The target was the OB-fold domain-containing, Ssb-like single-stranded DNA binding protein of a Candidatus Heimdallarchaeota archaeon, represented by this sequence: MKIENLQPEANFDELKVRVVSKDGPREVQSRDRTLYVWDVLVVDETGSTVLTLWGRDAAEEYKIGQVISIQNGWCKMFRDKKQISLGKVGKIFPADDDPNIPTKVPE

The starting design was a 64-residue minibinder: QIYNLKGYPKLYDIAFEKYLKENKKLFKNGEPDEDDIEWLEFLALEKMIKIVKEEEEEEKKKNQ

Structure prediction before any mutation:
Amino acid sequence: MKIENLQPEANFDELKVRVVSKDGPREVQSRDRTLYVWDVLVVDETGSTVLTLWGRDAAEEYKIGQVISIQNGWCKMFRDKKQISLGKVGKIFPADDDPNIPTKVPE
Amino acid sequence: QIYNLKGYPKLYDIAFEKYLKENKKLFKNGEPDEDDIEWLEFLALEKMIKIVKEEEEEEKKKNQ
């Protein structure tokens, strides 16, 4: 599975990506609770997307430049752009470095 | 920086109901459990946050 092959509004089993940037934590004031959210920009050899993570420290363990495996994710569409998050049982694992995965968003 | 979603209660309800309906086949016996509901709530919040972030970016462009 590569970013270009993600189907909007569907689960995906695995996506191997490199972390390009982390934006957060940003406080979210909802009507019944306070939450924290991260936008993590990730890439593979086919494209880039934004991974949304929930939790004050949710992105702290992933370093810029690190290759990670996202398992049991969800893909959605916003304004004609694919975006991803974890599914109900989604998890992220560290992965071995892969030199074929770029370190910047492909132009 | 803070996303304040308290001013958008109808948007949340609309997004949550849409995701609930569209994902019914993923639920055991067609009914969401508490973990399903929590997941759908995050999907609805994610949509709201993207809308707010988009509005903030448009506001920055107008002030440039």

The site lay mostly on the target's strands, where the aromatic residues Trp54, Trp74 and Phe78 sat among many basic side chains. The binder's short N-terminal strand paired with the backbone of target Glu27 and Gln29, while its second helix supplied most of the side-chain contacts. All structures were computed, and the changes in binding described here were predicted rather than measured. Each design was compared with the reference, the best design up to that point, and substitutions always refer to the binder.

## Design 1: D36A/F42I/E46K

D36A/F42I/E46K was predicted to be severely damaging, and no reliable complex emerged. In the reference, binder Glu46 on the second helix formed a salt bridge with target Lys76 and hydrogen bonds with Trp54 and Ser85. Lysine would probably be repelled there, although the accompanying substitutions also removed an acid facing target Lys88 and a ring facing Trp54.

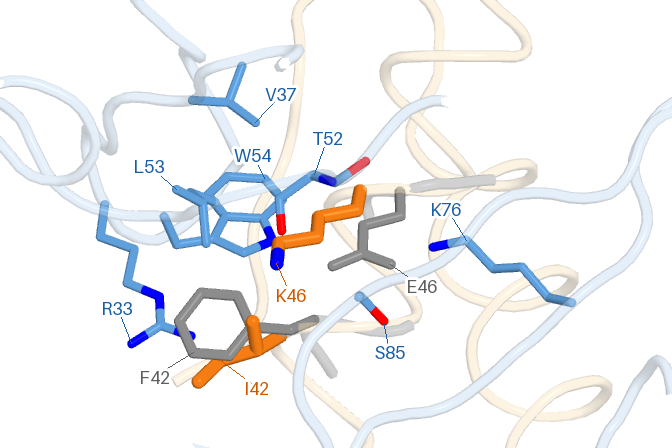
E46K and F42I overlaid on the reference pose near target Trp54, Lys76 and Ser85, with old side chains gray, new ones orange and target residues blue. Only one of the repeated predictions is pictured each time, with dashes for its possible hydrogen bonds; some don't hold up in repeat predictions, and the text doesn't count them.

## Design 2: W39L/I51L

With W39L/I51L, the design was expected to be a much weaker binder, and its placement was uncertain. Binder Trp39 had rested against target Trp74, Gly87 and Lys88 and hydrogen-bonded to the Leu86 backbone. Leucine offers neither the broad ring nor its donor, but the change beside target Phe78 at position 51 may also have mattered.

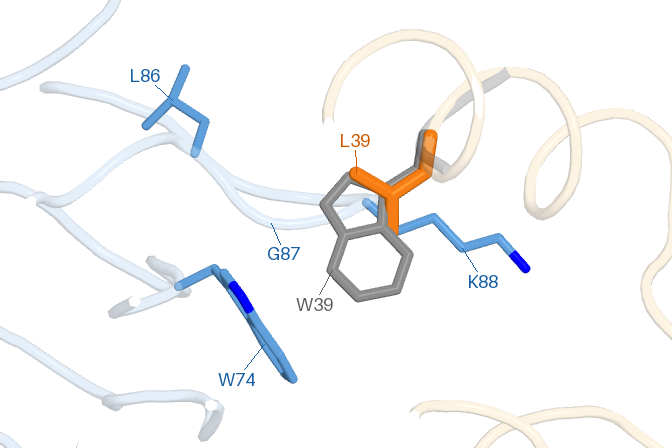
W39L overlaid on the reference pose beside target Trp74, Leu86, Gly87 and Lys88.

## Design 3: Q1F/D33P/E46R

By the model, Q1F/D33P/E46R was far less likely to bind, with no dependable arrangement on the target. Arginine would put a positive charge beside target Lys76, while proline removed a loop acid that had paired with Lys88. The effect of replacing binder Gln1, beside target Arg26, could not be separated.

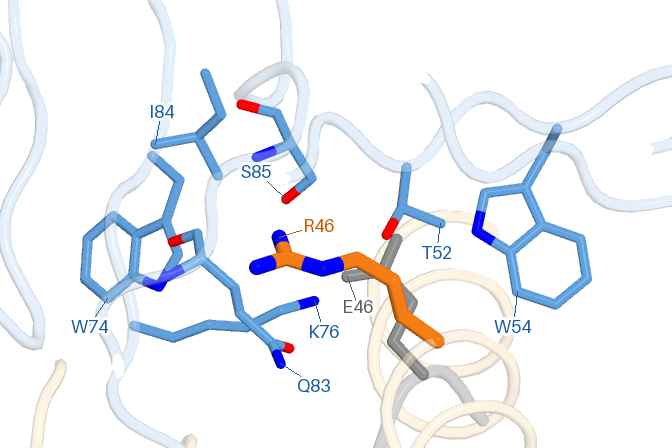
E46R overlaid on the reference pose near target Trp54, Lys76 and Ser85.

## Design 4: D35G/E41T

The pair D35G/E41T was predicted to be highly damaging and left the binding mode unresolved. Binder Asp35 had touched target Lys88, and binder Glu41 had formed a salt bridge with target Arg33. Losing these acids may have reduced attraction to the basic surface, and glycine and threonine are also poor helix formers.

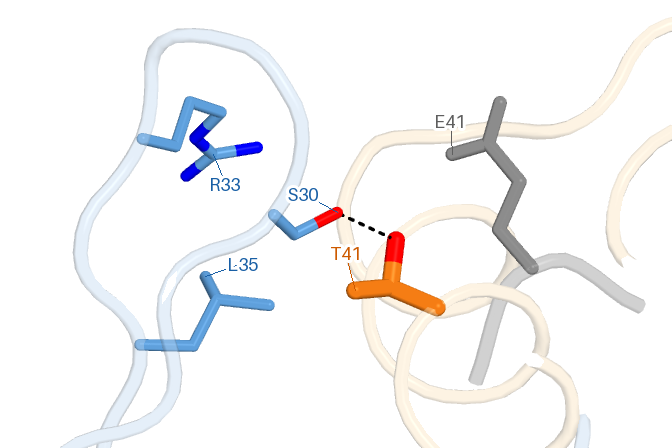
E41T with target Ser30, Arg33 and Leu35.

## Design 5: P9A/E46N

A much weaker binder was expected from P9A/E46N, which could not be placed reliably. Binder Pro9, in the first helix, had only grazed target Arg31, making position 46 the likelier cause. Asparagine can form hydrogen bonds, but it is shorter than glutamate and has no charge to offer target Lys76.

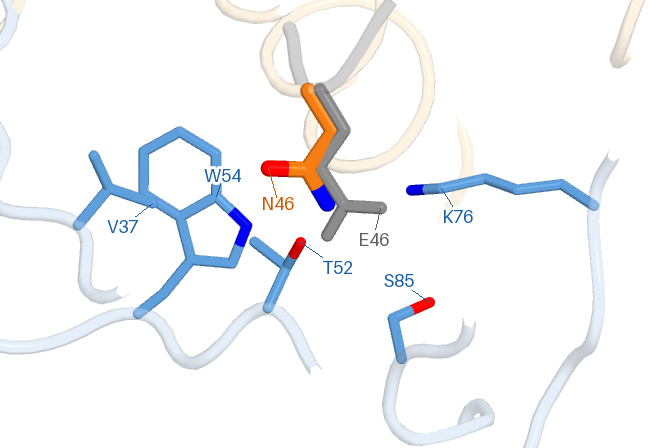
E46N overlaid on the reference pose near target Thr52, Trp54, Lys76 and Ser85.

## Design 6: E22R/K47Y

E22R/K47Y was predicted to be advantageous and became the reference. On the first helix, binder Glu22 had sat near the like charge of target Glu9, and arginine turned this into a salt bridge. Binder Tyr47 lay against target Phe78, which lysine had scarcely reached. Either gain might have outweighed the lost bridge between binder Asp13 and target Arg31.

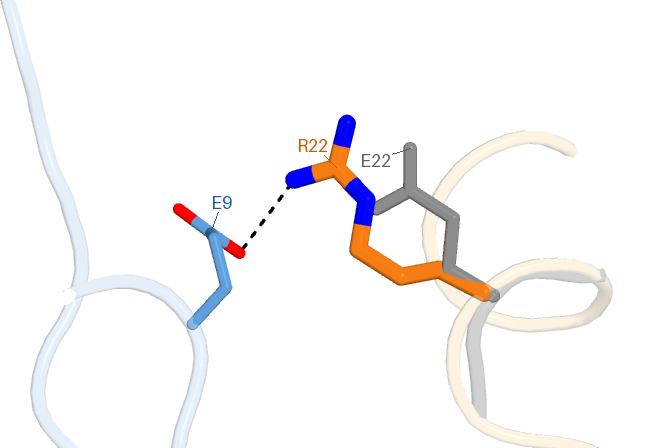
E22R beside target Glu9.

## Design 7: L5Q/E46F

L5Q/E46F made binding far less likely, by the model, and gave no credible complex. Phenylalanine could not reproduce the polar bonds of binder Glu46, despite the aromatic target Trp54 nearby. Glutamine also made binder position 5 polar, where leucine had covered target Val28.

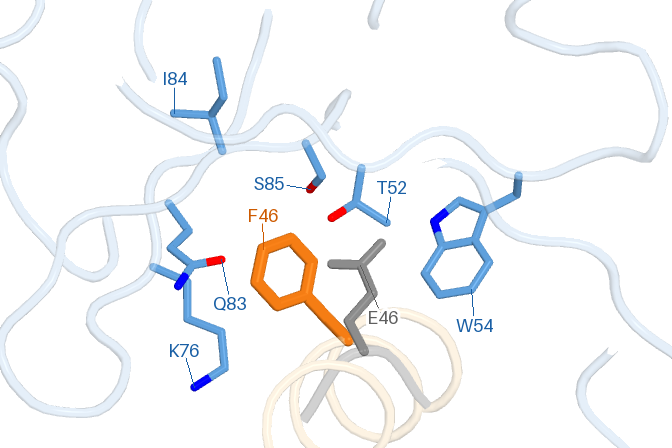
E46F among target Thr52, Trp54, Lys76 and Ser85.

## Design 8: N23Y/E46L/E54I

The N23Y/E46L/E54I design was expected to be a far weaker binder, with no well-defined position on the target. Hydrophobic residues replaced the acids that had paired with target Lys76 and Arg79, plausibly leaving those charges uncompensated. Any effect of binder Tyr23, where asparagine had met target Trp74, was obscured.

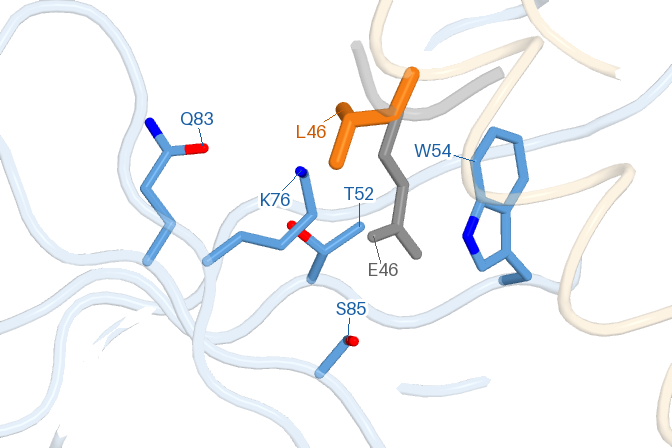
E46L among target Thr52, Trp54, Lys76 and Ser85.

## Design 9: I2T/N23F/K50P

I2T/N23F/K50P was expected to be a stronger binder and was carried forward. On the binder's strand, Thr2 added a hydrogen bond to target Glu27, and binder Phe23 offered target Trp74 an aromatic surface in place of an amide. Binder Pro50 kept contact with target Phe78 but gave up lysine's bonds to Asp39 and Gln83. Target Glu9 now paired with binder Lys18 instead of Arg22. Proline usually disrupts helices, and whether it helped or was merely compensated for remained unclear.

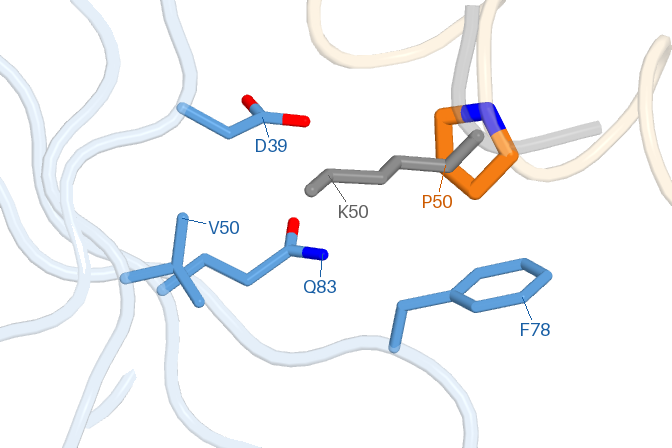
K50P with target Asp39, Phe78 and Gln83.

## Design 10: F23I/W39H/I49Q

F23I/W39H/I49Q was predicted to be very damaging. Binder Ile23 no longer held target Trp74, and the smaller His39 retained target Lys88 but lost Gly87 and the Leu86 backbone bond. Binder Gln49 gained a hydrogen bond to target Arg26, apparently too little to offset these losses and reduced pairing at the binder's N-terminus.

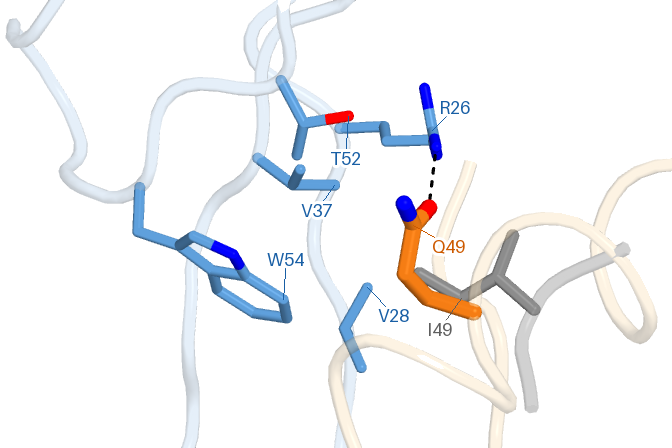
I49Q near target Arg26, Val37 and Trp54.

## Design 11: K6M/D36E/P50K

By the model, K6M/D36E/P50K was much less likely to bind. Binder Lys50 recovered its bonds to target Asp39 and Gln83, and binder Glu36 kept the bridge to target Lys88. However, binder Met6 lost target Gln29, and contacts elsewhere with target Arg31, Arg33 and Leu35 lapsed. This mixed picture did not explain so large a decline.

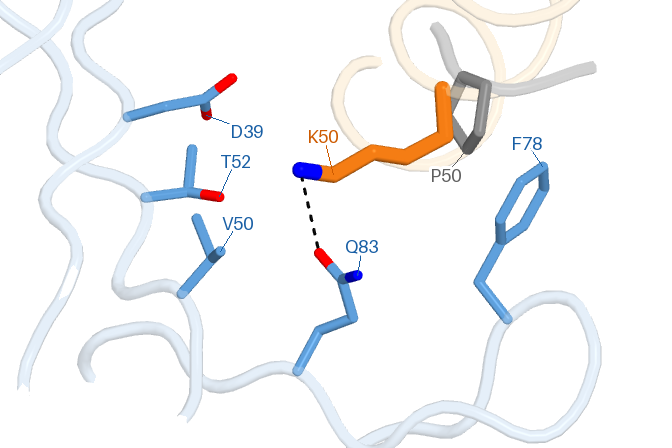
P50K with target Asp39, Phe78 and Gln83.

## Design 12: Y19M/L45N/E46A

Y19M/L45N/E46A was expected to give a much weaker binder. Binder Met19 still touched target Trp74, and Asn45 hydrogen-bonded to target Ser30. Binder Ala46, however, made only a backbone hydrogen bond to target Lys76. Loss of glutamate's side-chain network was the likeliest cause, although it was not tested alone.

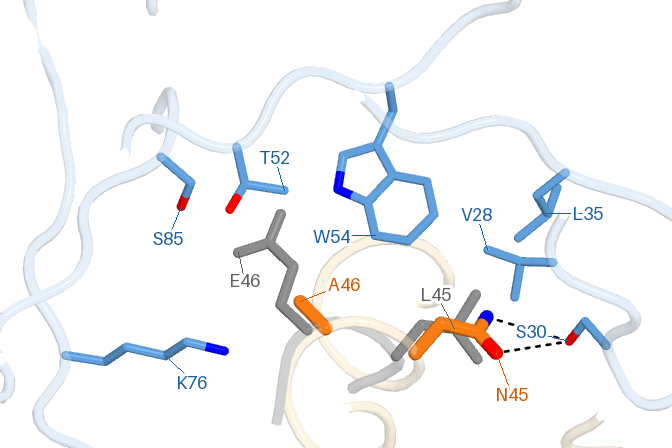
L45N and E46A near target Ser30, Trp54, Lys76 and Ser85.

## Design 13: Y12K/F27L/E54Q

The combination Y12K/F27L/E54Q was predicted to be strongly damaging. Binder Lys12 put a like charge beside target Arg31, where tyrosine had lain, and loop residue Leu27 lost contact with target Lys88. Binder Gln54 reduced the salt bridge with target Arg79 to a hydrogen bond and left Phe78. Each could have contributed.

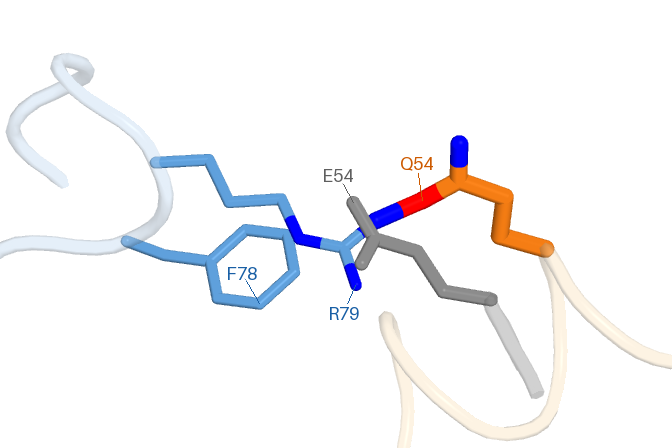
E54Q beside target Phe78 and Arg79.

## Design 14: F23L/D36E

F23L/D36E left the design far less likely to bind, by the model. Both new side chains kept their target partners, Trp74 and Lys88 respectively, so direct contacts did not explain the result. Altered shape and reach may have shifted the fit, since contacts elsewhere with target Arg33, Val37 and Phe78 were lost.

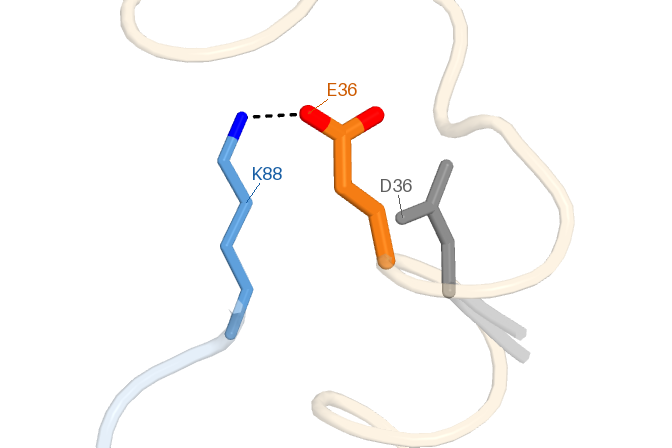
D36E beside target Lys88.

## Design 15: N4D/Y19Q

N4D/Y19Q was more likely to bind, by the model, and became the reference. Binder position 4 remained at the fringe of target Gln29, and Gln19 gave up tyrosine's contact with target Trp74. Binder Leu43 now reached that ring, while binder Arg22 and Tyr47 replaced Lys18 as partners of target Glu9. Removing the bulky tyrosine may have let these residues settle, though Asp4 could also have contributed.

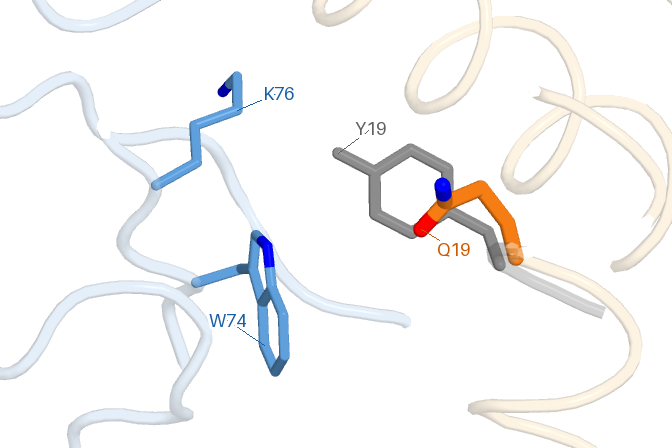
Y19Q near target Trp74 and Lys76.

## Design 16: K6R/E38D

A weaker binder was expected from K6R/E38D. Loop residue Arg6 added contact with target Ser30, and binder Asp38 preserved the bridge to target Arg33. The cost may have arisen indirectly, as binder Asp13, Leu43 and Tyr47 lost interactions with target Arg31, Trp74 and Glu9, respectively.

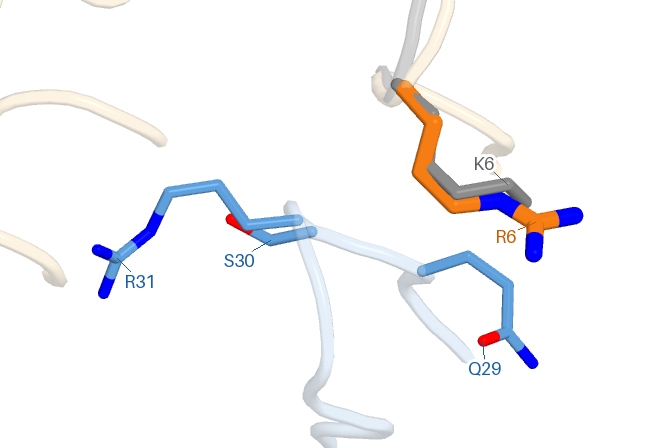
K6R alongside target Gln29, Ser30 and Arg31.

## Design 17: K6R/I14E/F42K

K6R/I14E/F42K was predicted to be severely damaging. Binder Arg6 again reached target Ser30, and position 14 made no lasting contact before or after. Binder Lys42 touched target Trp54 but no longer Leu35, and a charge probably suited this nonpolar patch poorly. Binder Phe23, Leu26 and Phe27 also lost their contacts with target Trp74 or Lys88.

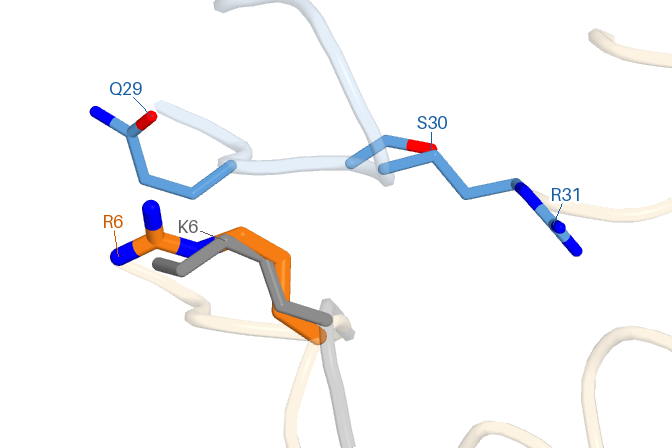
K6R with target Gln29, Ser30 and Arg31.

## Design 18: D4N/L26K

With D4N/L26K, the design was expected to be a far weaker binder. Binder position 4 stayed peripheral, whereas Lys26, on the first helix, abandoned leucine's contact with target Lys88 and only brushed Asn11. Neighbouring binder Phe27 also lost target Lys88. Charge repulsion was a plausible cause, although removing the binder's Asp4 may have mattered too.

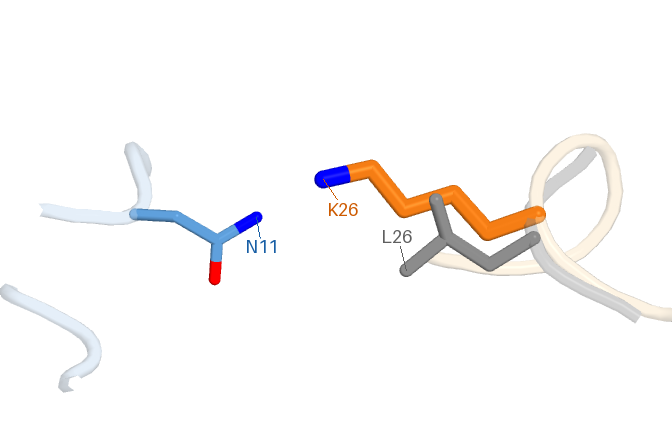
L26K near target Asn11, with the reference binder overlaid on the new pose.

## The final design and the target's preferences

Design 15 was the best overall and was expected to be a much stronger binder than the starting design. It carried I2T/N4D/Y19Q/E22R/N23F/K47Y/K50P, giving this sequence: QTYDLKGYPKLYDIAFEKQLKRFKKLFKNGEPDEDDIEWLEFLALEYMIPIVKEEEEEEKKKNQ

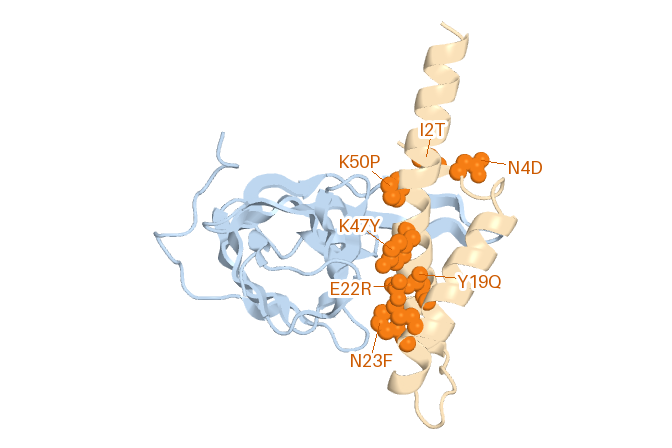
The final complex, with the target pale blue, the binder pale orange and side chains that differ from the start as orange spheres.

Because substitutions always came in groups, preferences at single positions remained inferences. The predictions favored a binder strand paired with target Glu27 and Gln29, with Thr2 adding a side-chain hydrogen bond, and a second helix anchored by binder Glu46 among target Trp54, Lys76 and Ser85. Every design replacing that glutamate, whether with a basic, polar or hydrophobic residue, fared far worse.

Around it, the predictions favored nonpolar binder side chains: Phe42, Leu45 and Ile49 against target Trp54; Phe23 and Leu43 against target Trp74; Pro50 and Ile51 against target Phe78; and Leu26, Phe27 and Trp39 along target Lys88. They also favored complementary charges, with binder Asp13, Asp36, Glu38, Glu41 and Glu54 facing the target's basic residues, and binder Arg22, supported by a hydrogen bond from Tyr47, facing target Glu9. They disfavored removing interface acids, replacing the rings of binder Phe23, Trp39 or Phe42, and placing positive charge at binder positions 12, 26, 42 or 46.